# A nanobody against a Deinococcus DUF2384 protein

The starting design is a 125-residue nanobody set against a DUF2384 domain-containing protein from Deinococcus. Structures and changes in binding are computed predictions throughout, not laboratory measurements.

Target sequence: MNAHAHSQQPQAPRADLARILETEDYSLENIEAVALSLGGRQGADHFLNKRFPELGGRTPEEAVNDGDGEGVMYFLLRF

Starting nanobody: QVQLVESGGGSVQAGGSLRLSCVASGDISSLRILGWFRQAPGKEREGVAALSILFGLTYYADSVKGRFTVSLDNAKNTVYLQMNSLKPEDTALYYCAALRGILLNEIVPSEVDYWGQGTQVTVSA

This is the structural model for those sequences.
Amino acid sequence: MNAHAHSQQPQAPRADLARILETEDYSLENIEAVALSLGGRQGADHFLNKRFPELGGRTPEEAVNDGDGEGVMYFLLRF
Amino acid sequence: QVQLVESGGGSVQAGGSLRLSCVASGDISSLRILGWFRQAPGKEREGVAALSILFGLTYYADSVKGRFTVSLDNAKNTVYLQMNSLKPEDTALYYCAALRGILLNEIVPSEVDYWGQGTQVTVSA
């Protein structure tokens, strides 16, 4: 995976995965940034709006709001 | 580990349709790409279609674009290949394939982590 300098609109900012993991900042903003890096706008929108059995039938946003942002990030990164 | 079981192959006249199914079982939570390859007699196995599980993105070989559709039923852990407007050159042994890789690009056989046993598709003129 390639991480690059942050971008301006309309391009999504690139994720700083090392910082995110070190600070454990598993906010929806950071999850979206990682998803954008992996699947682009289309892939990230699909991921964020889909319900996954691995998240208990929740969307990533619902799981984050329940306090399970770590679980969403690890699912996205295949931990 | 992971088992892939294909079904739905058979014989059909040119212009016809078939739908292939592949049920994934075992330790499937690590899979990220599901797809289909095919191998005609005397040829190398080639990628036909693939789908990113998390991102919903799809890949198709140029020879099948507009005729074949790959799709996923997450509840059944089943990937499908809908094949329409079939031609004799689509005759091949079709293999389900699974990858733990993240990026969806043109998929080559050496990148596949798990293979199904294959299902025969025969298209007569």
């Amino acid at each position: 995976m390639n991480a690059h300098a942050h971008s301006q609109q309309p391009q999504a900012p690139r994720a700083d995965l090392a910082r995110i993991l070190e600070t454990e900042d598993y906010s929806l903003e950071n999850i979206e940034a990682v998803a954008l890096s992996l699947g682009g706008r289309q892939g990230a929108d699909h991921f964020l709006n889909k319900r996954f059995p691995e998240l208990g039938g929740r969307t990533p946003e619902e799981a984050v709001n329940d306090g399970d942002g770590e679980g969403v990030m690890y699912f996205l990164l295949r931990f | 580990q992971v088992q892939l079981v294909e079904s739905g192959g058979g014989s059909v006249q040119a212009g016809g349709s078939l739908r292939l199914s592949c049920v994934a079982s075992g330790d499937i939570s690590s899979l990220r790409i599901l797809g289909w390859f095919r191998q005609a007699p005397g040829k190398e196995r080639e990628g036909v279609a693939a789908l990113s599980i998390l991102f919903g993105l799809t890949y198709y070989a140029d020879s099948v674009k507009g005729r074949f559709t790959v799709s996923l039923d997450n509840a059944k852990n089943t990937v499908y290949l809908q094949m329409n407007s079939l031609k004799p050159e689509d005759t091949a042994l079709y293999y389900c394939a699974a990858l733990r890789g993240i990026l969806l690009n043109e998929i080559v056989p050496s990148e596949v982590d798990y293979w199904g046993q294959g299902t025969q598709v025969t298209v007569s003129a």

Residues are numbered sequentially along each chain, without an antibody numbering scheme.

CDR2 lies across a largely nonpolar, helical face of the target. Its Leu54 sits among the target's Phe47, Phe52, Phe75 and Leu76, while its Phe55 covers Leu38, Gly39, Gly43, Phe47 and Leu76. Next to them, the binder's Leu57 rests on the target's Gly39, Gln42 and Gly43, and the backbone of Ile53 hydrogen-bonds to the target's Lys50.

From CDR1, Arg32 hydrogen-bonds to the backbone of the target's Phe75 and lies against its Arg78. In CDR3, Arg100 makes a backbone hydrogen bond to the same Arg78, and Ile102 touches the target's Leu38. Each design below is made from the best one so far, the parent sequence, and compared with it.

## The three loops and the target's Arg78

Ser30Asp, Leu54Tyr and Leu103Ile together are predicted to impair binding severely. In the parent sequence, Ser30 only grazes the target's Arg78 and Leu103 its Leu38, whereas Leu54 is surrounded by hydrophobic target side chains. A larger, hydroxyl-bearing tyrosine may fit poorly there, but the variant has no reliable pose and the three effects cannot be separated.

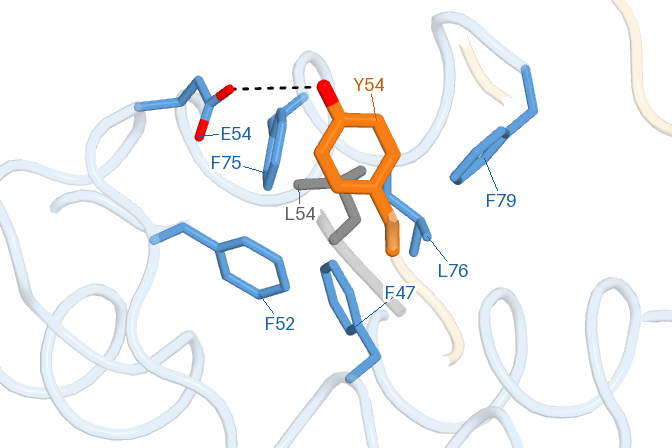
Leu54Tyr near the target's Phe47, Phe52, Phe75 and Leu76, with the old side chain gray, the new one orange and target residues blue. Throughout, dashed lines are the polar contacts of just the one model drawn; some don't hold up in repeat predictions, and the text doesn't count them.

Arg100Tyr, in CDR3, leaves predicted affinity about the same. Tyrosine keeps the backbone hydrogen bond to the target's Arg78 and adds packing against it, and the binder's Ser30 also settles onto that arginine. The extra contact brings no clear benefit here, so the starting design remains the parent sequence.

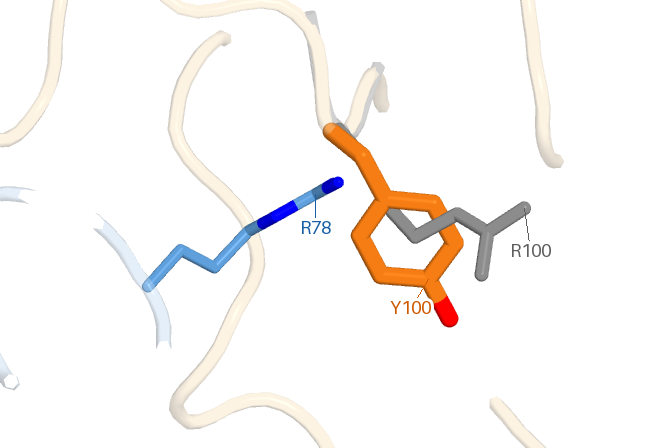
Arg100Tyr beside the target's Arg78.

With Arg100Phe, Gly101Arg and Leu104Ile, the modelled interface improves. Phe100 trades the backbone hydrogen bond for packing against the target's Arg78, which the binder's Ser30 now meets too. An aromatic ring is a plausible partner for the flat, charged end of an arginine. Gly101 had only brushed Arg78, and neither Arg101 nor either residue at 104 makes a lasting target contact, though they might shape the loop. No single substitution can take the credit, and all three pass into the new parent sequence.

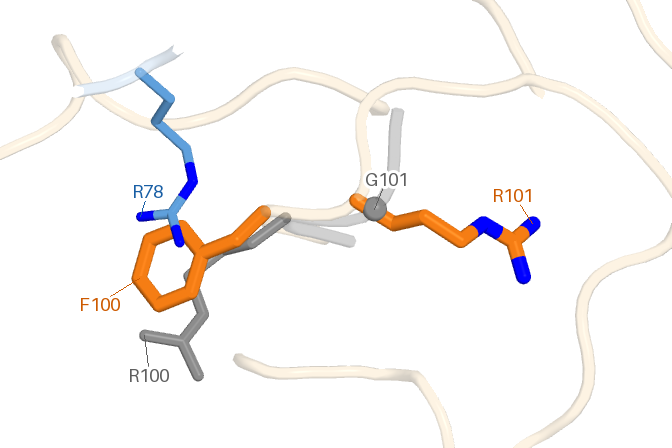
Arg100Phe and Gly101Arg with the target's Arg78.

## CDR1 and CDR2 across the helical face

Predicted affinity is far lower with Arg32Val, and the substitution is dropped. The long CDR1 arginine reaches the backbone of the target's Phe75 and runs alongside its Arg78. Valine is short and has no side-chain hydrogen-bond donor. No dependable pose emerges, which suggests that this reach and polar contact help position the nanobody.

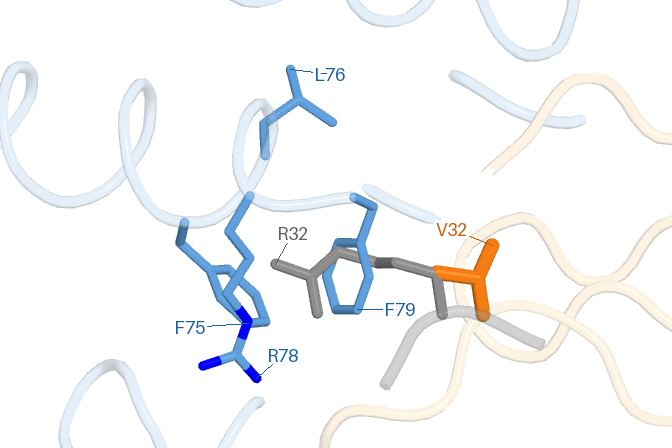
Arg32Val near the target's Phe75, Leu76, Arg78 and Phe79.

Phe55Leu is predicted to destabilize the complex greatly, so phenylalanine stays. In the parent sequence, this CDR2 ring spans the target's Ala35, Leu38, Gly39, Gly43, Phe47 and Leu76. Glycines leave a helix surface open to the close approach of a flat ring. Leucine is also hydrophobic, but being smaller and branched it probably cannot cover the same patch, and the variant finds no settled position.

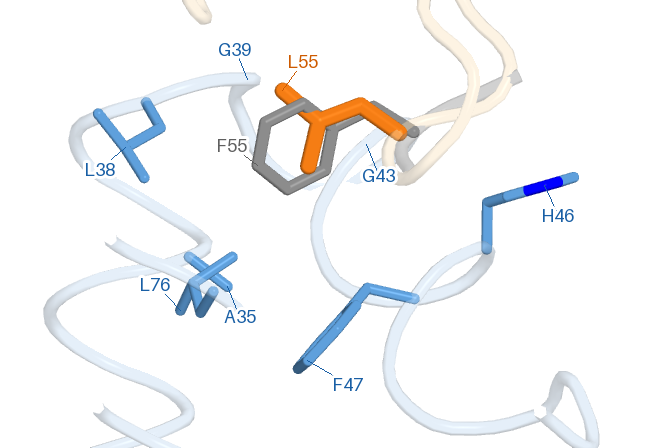
Phe55Leu with the target's Ala35, Leu38, Gly39, Gly43, Phe47 and Leu76.

Combining Ile53Asp, Leu54Tyr and Leu57Arg in CDR2 is expected to reduce affinity sharply. In the parent sequence, Ile53 lightly touches the target's His46, Lys50 and Phe52, Leu54 sits in the phenylalanine cluster, and Leu57 covers the target's Gly39, Gln42 and Gly43. Putting charged or polar groups at all three sites may be costly on so nonpolar a face. With no trustworthy pose, the cause stays open, and none of the three is kept.

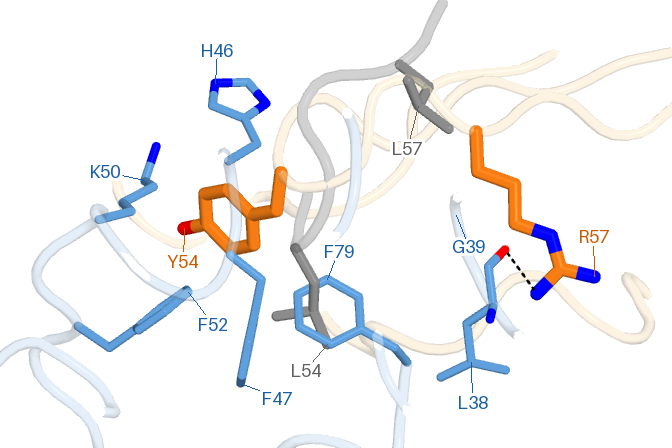
Leu54Tyr and Leu57Arg near the target's Leu38, Gly39, Phe47, Lys50 and Phe52.

The modelled interface deteriorates with Ser29Asn. Ser29, at the CDR1 edge, makes only glancing contact with the target's Glu54 and Phe75, while the longer asparagine presses against Glu54. The added contact does not account for the loss, and serine is retained.

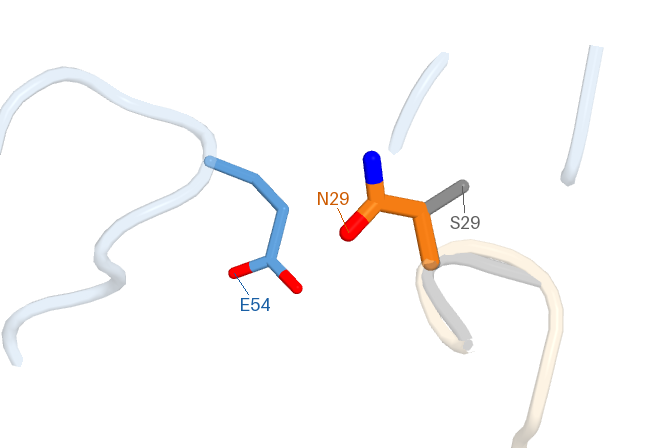
Ser29Asn beside the target's Glu54, with the old binder laid onto the new pose.

Leu54Trp is predicted to impair binding heavily and is set aside. Leucine fits among the target's Phe47, Phe52, Phe75 and Leu76, whereas the tryptophan variant cannot be placed with confidence. Aromatic neighbours might seem to invite another ring, but this single substitution suggests that the site has too little room, or the wrong shape, for an indole.

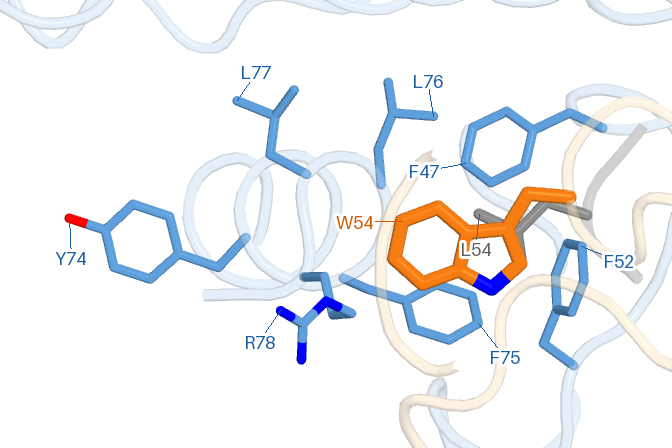
Leu54Trp, laid onto the earlier design's pose, among target residues including Phe47, Phe52, Phe75 and Leu76.

For Ser29Phe, Phe55Tyr and Ile102Val together, predicted affinity is much lower, and the parent sequence stands. The design adds bulk where Ser29 skims the target's Glu54 and Phe75, puts a hydroxyl on the ring covering the helical glycines, and shortens Ile102, which touches the target's Leu38 and Leu77. Burying that hydroxyl without a partner could be costly, but there is no reliable pose and any of the three may contribute.

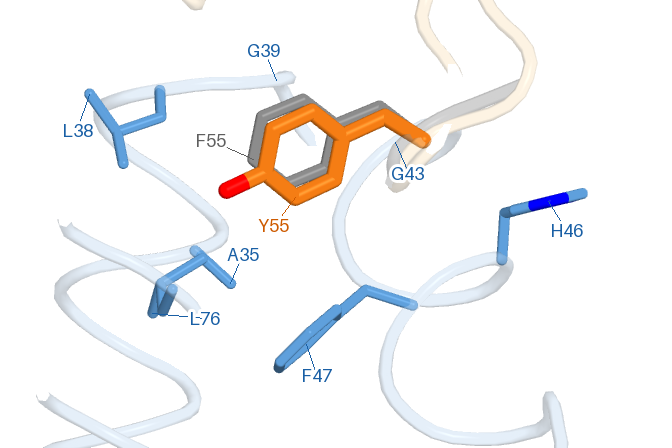
Phe55Tyr, laid onto the earlier design's pose, near the target's Leu38, Gly39, Gly43, Phe47 and Leu76.

## CDR3 around position 100

Leu99Phe, Phe100Arg and Pro109Ala are together predicted to destabilize the complex, and are not carried forward. Arg100 regains its backbone hydrogen bond to the target's Arg78 in place of the ring's packing. Elsewhere, the binder's Ser30 loses its packing on the target's Arg78, Phe55 on Ala35 and Leu57 on Gly43. Positions 99 and 109 have no steady target contact before or after. The result fits a preference for a ring at 100, though the other substitutions could be altering the loop.

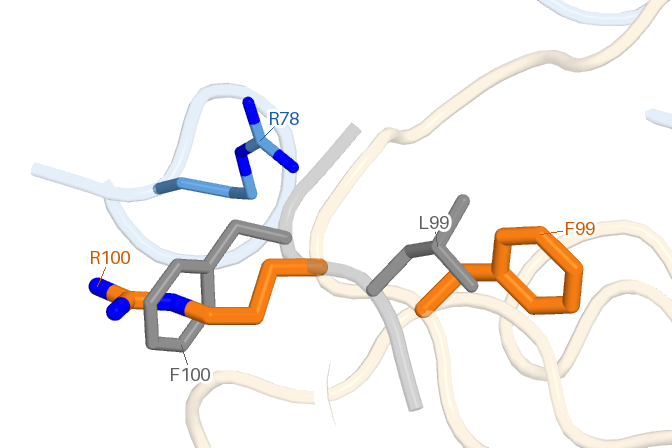
Phe100Arg and Leu99Phe with the target's Arg78.

Phe100Tyr is expected to enhance affinity. The ring still lies against the target's Arg78, while in CDR1 Ser29 now packs against the target's Glu54 and Arg32 against its Phe75. The hydroxyl shows no hydrogen bond to the target, so the gain may come from a subtle reseating of the loops. Tyrosine made little difference in the starting design, which suggests that Arg101, Ile104 or both also matter. This design becomes the parent sequence.

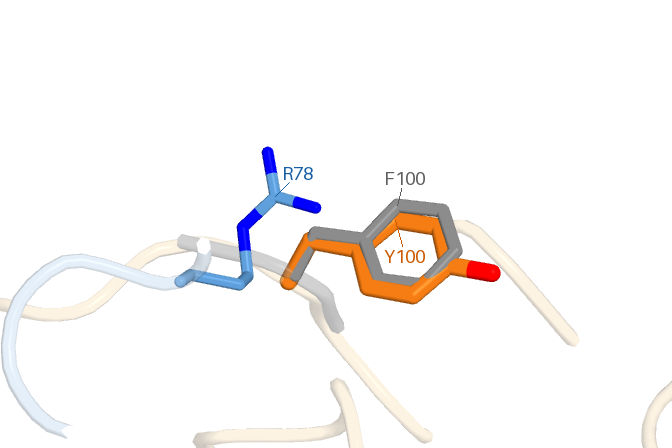
Phe100Tyr beside the target's Arg78.

## CDR2 and its CDR3 neighbours

With Ile53Thr, predicted affinity is lower, so isoleucine remains. Both residues make the backbone hydrogen bond to the target's Lys50, an interaction that needs no particular side chain. The difference appears nearby, where the binder's Phe55 no longer packs against the target's Ala35. The larger, nonpolar isoleucine may help hold CDR2 in shape.

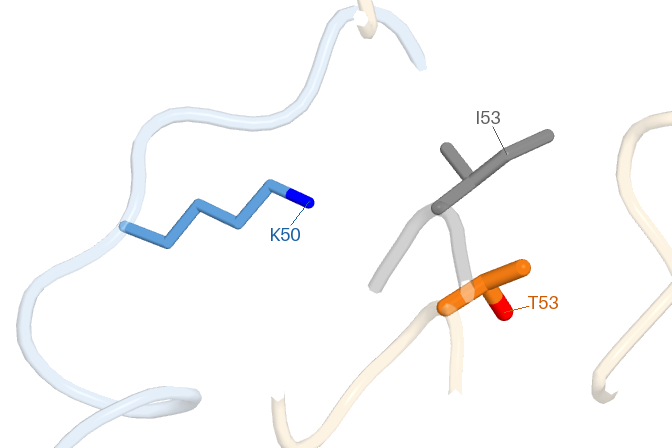
Ile53Thr next to the target's Lys50.

The modelled interface deteriorates drastically under Ile53Val, Leu54Met and Tyr100Asn, and no convincing pose remains. Valine trims the residue whose backbone meets the target's Lys50, methionine puts a flexible, unbranched chain into the phenylalanine cluster, and asparagine removes the ring from the target's Arg78. The CDR2 substitutions are chemically mild, but their share of the loss is unknown. The parent sequence is unchanged.

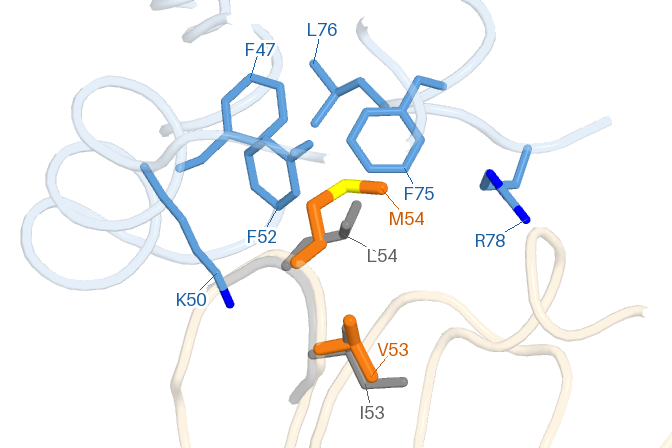
Leu54Met and Ile53Val near the target's Phe47, Lys50, Phe52, Phe75 and Leu76.

A design carrying Leu54Glu, Phe55Ile and Tyr100Phe is predicted to impair binding profoundly and is discarded. Phe100 was compatible with packing against the target's Arg78 earlier, so the failure to find a pose more likely arises in CDR2. There, glutamate would bring a charge among the target's Phe47, Phe52, Phe75 and Leu76, and isoleucine would replace the flat ring over its Gly39 and Gly43.

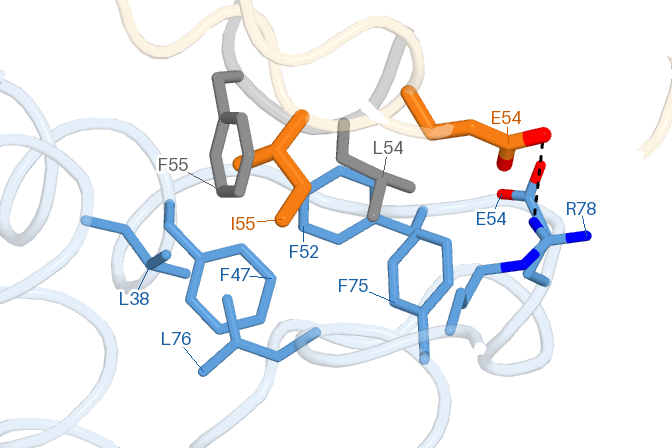
Phe55Ile and Leu54Glu near the target's Leu38, Phe47, Phe52, Phe75 and Leu76.

Leu57Gly, Tyr100Ile and Leu103Ile are expected to reduce affinity by a wide margin, and none is adopted. Glycine removes the side chain covering the target's Gly39, Gln42 and Gly43, Ile100 offers no ring to its Arg78, and Ile103 moves the branch point of a residue touching its Leu38. Several supports change at once and the placement becomes unreliable, so their individual weights are unresolved.

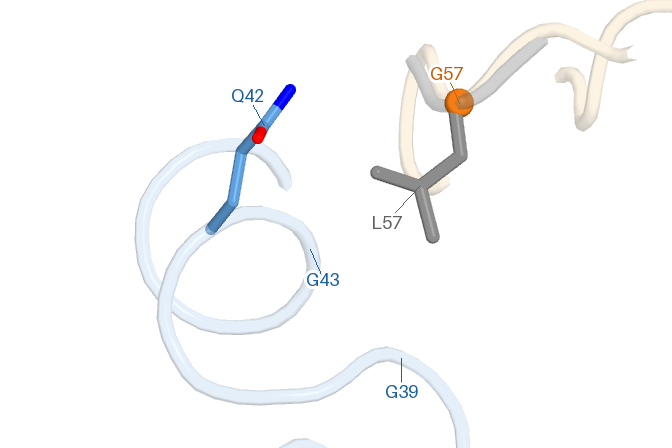
Leu57Gly, laid onto the earlier design's pose, beside the target's Gly39, Gln42 and Gly43.

Predicted affinity is far lower with Leu54Val, Phe55Ser and Tyr100Ala. All three shrink side chains that pack in the parent sequence, against the target's phenylalanine cluster, its glycine-bearing helical patch and its Arg78 respectively. Too little complementary surface probably remains, consistent with the lack of a well-defined pose. The parent sequence is kept.

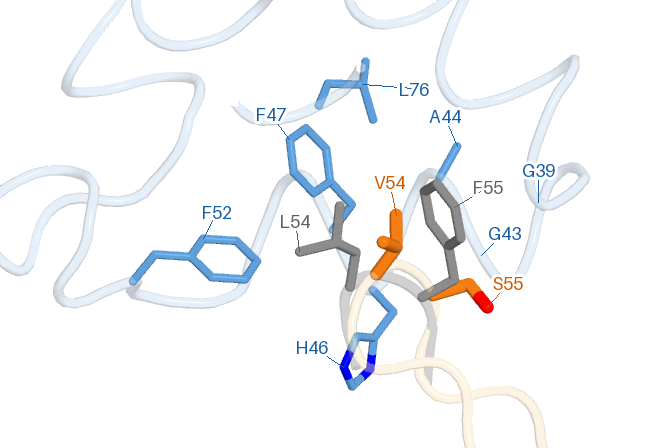
Phe55Ser and Leu54Val, laid onto the earlier design's pose, near the target's Gly39, Gly43, Phe47, Phe52 and Leu76.

## The resulting interface

The best design carries Arg100Tyr, Gly101Arg and Leu104Ile relative to the start. Its predicted affinity is much higher, and its interface is modelled with confidence. CDR1 and CDR2 keep their starting sequences, and the framework's Asn74 also hydrogen-bonds to the target's Lys50.

Best design: QVQLVESGGGSVQAGGSLRLSCVASGDISSLRILGWFRQAPGKEREGVAALSILFGLTYYADSVKGRFTVSLDNAKNTVYLQMNSLKPEDTALYYCAALYRILINEIVPSEVDYWGQGTQVTVSA

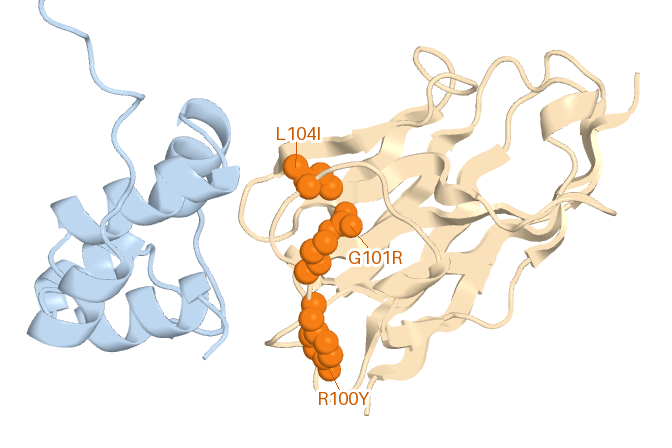
The whole final complex, with the target pale blue, the binder pale orange and side chains that differ from the start as orange spheres.

The predictions favor a closely fitted hydrophobic CDR2: leucine at binder position 54 for the target's phenylalanine cluster, phenylalanine at 55 over its Gly39 and Gly43, and isoleucine over threonine at 53. They favor the long, hydrogen-bonding Arg32 for the backbone of the target's Phe75, and serine over asparagine at 29. Against the target's Arg78 they favor tyrosine at 100, in a loop that also carries Arg101 and Ile104. The binder's Leu57, Ile102 and Leu103 extend the nonpolar contact, although none was changed alone.

The clearest things to avoid are tryptophan at 54, leucine at 55 and valine at 32. Charged or polar residues at 54, 55 and 57 also look unfavorable, on the weaker evidence of combined substitutions. In these models, the target asks for the right side-chain shape as well as hydrophobicity.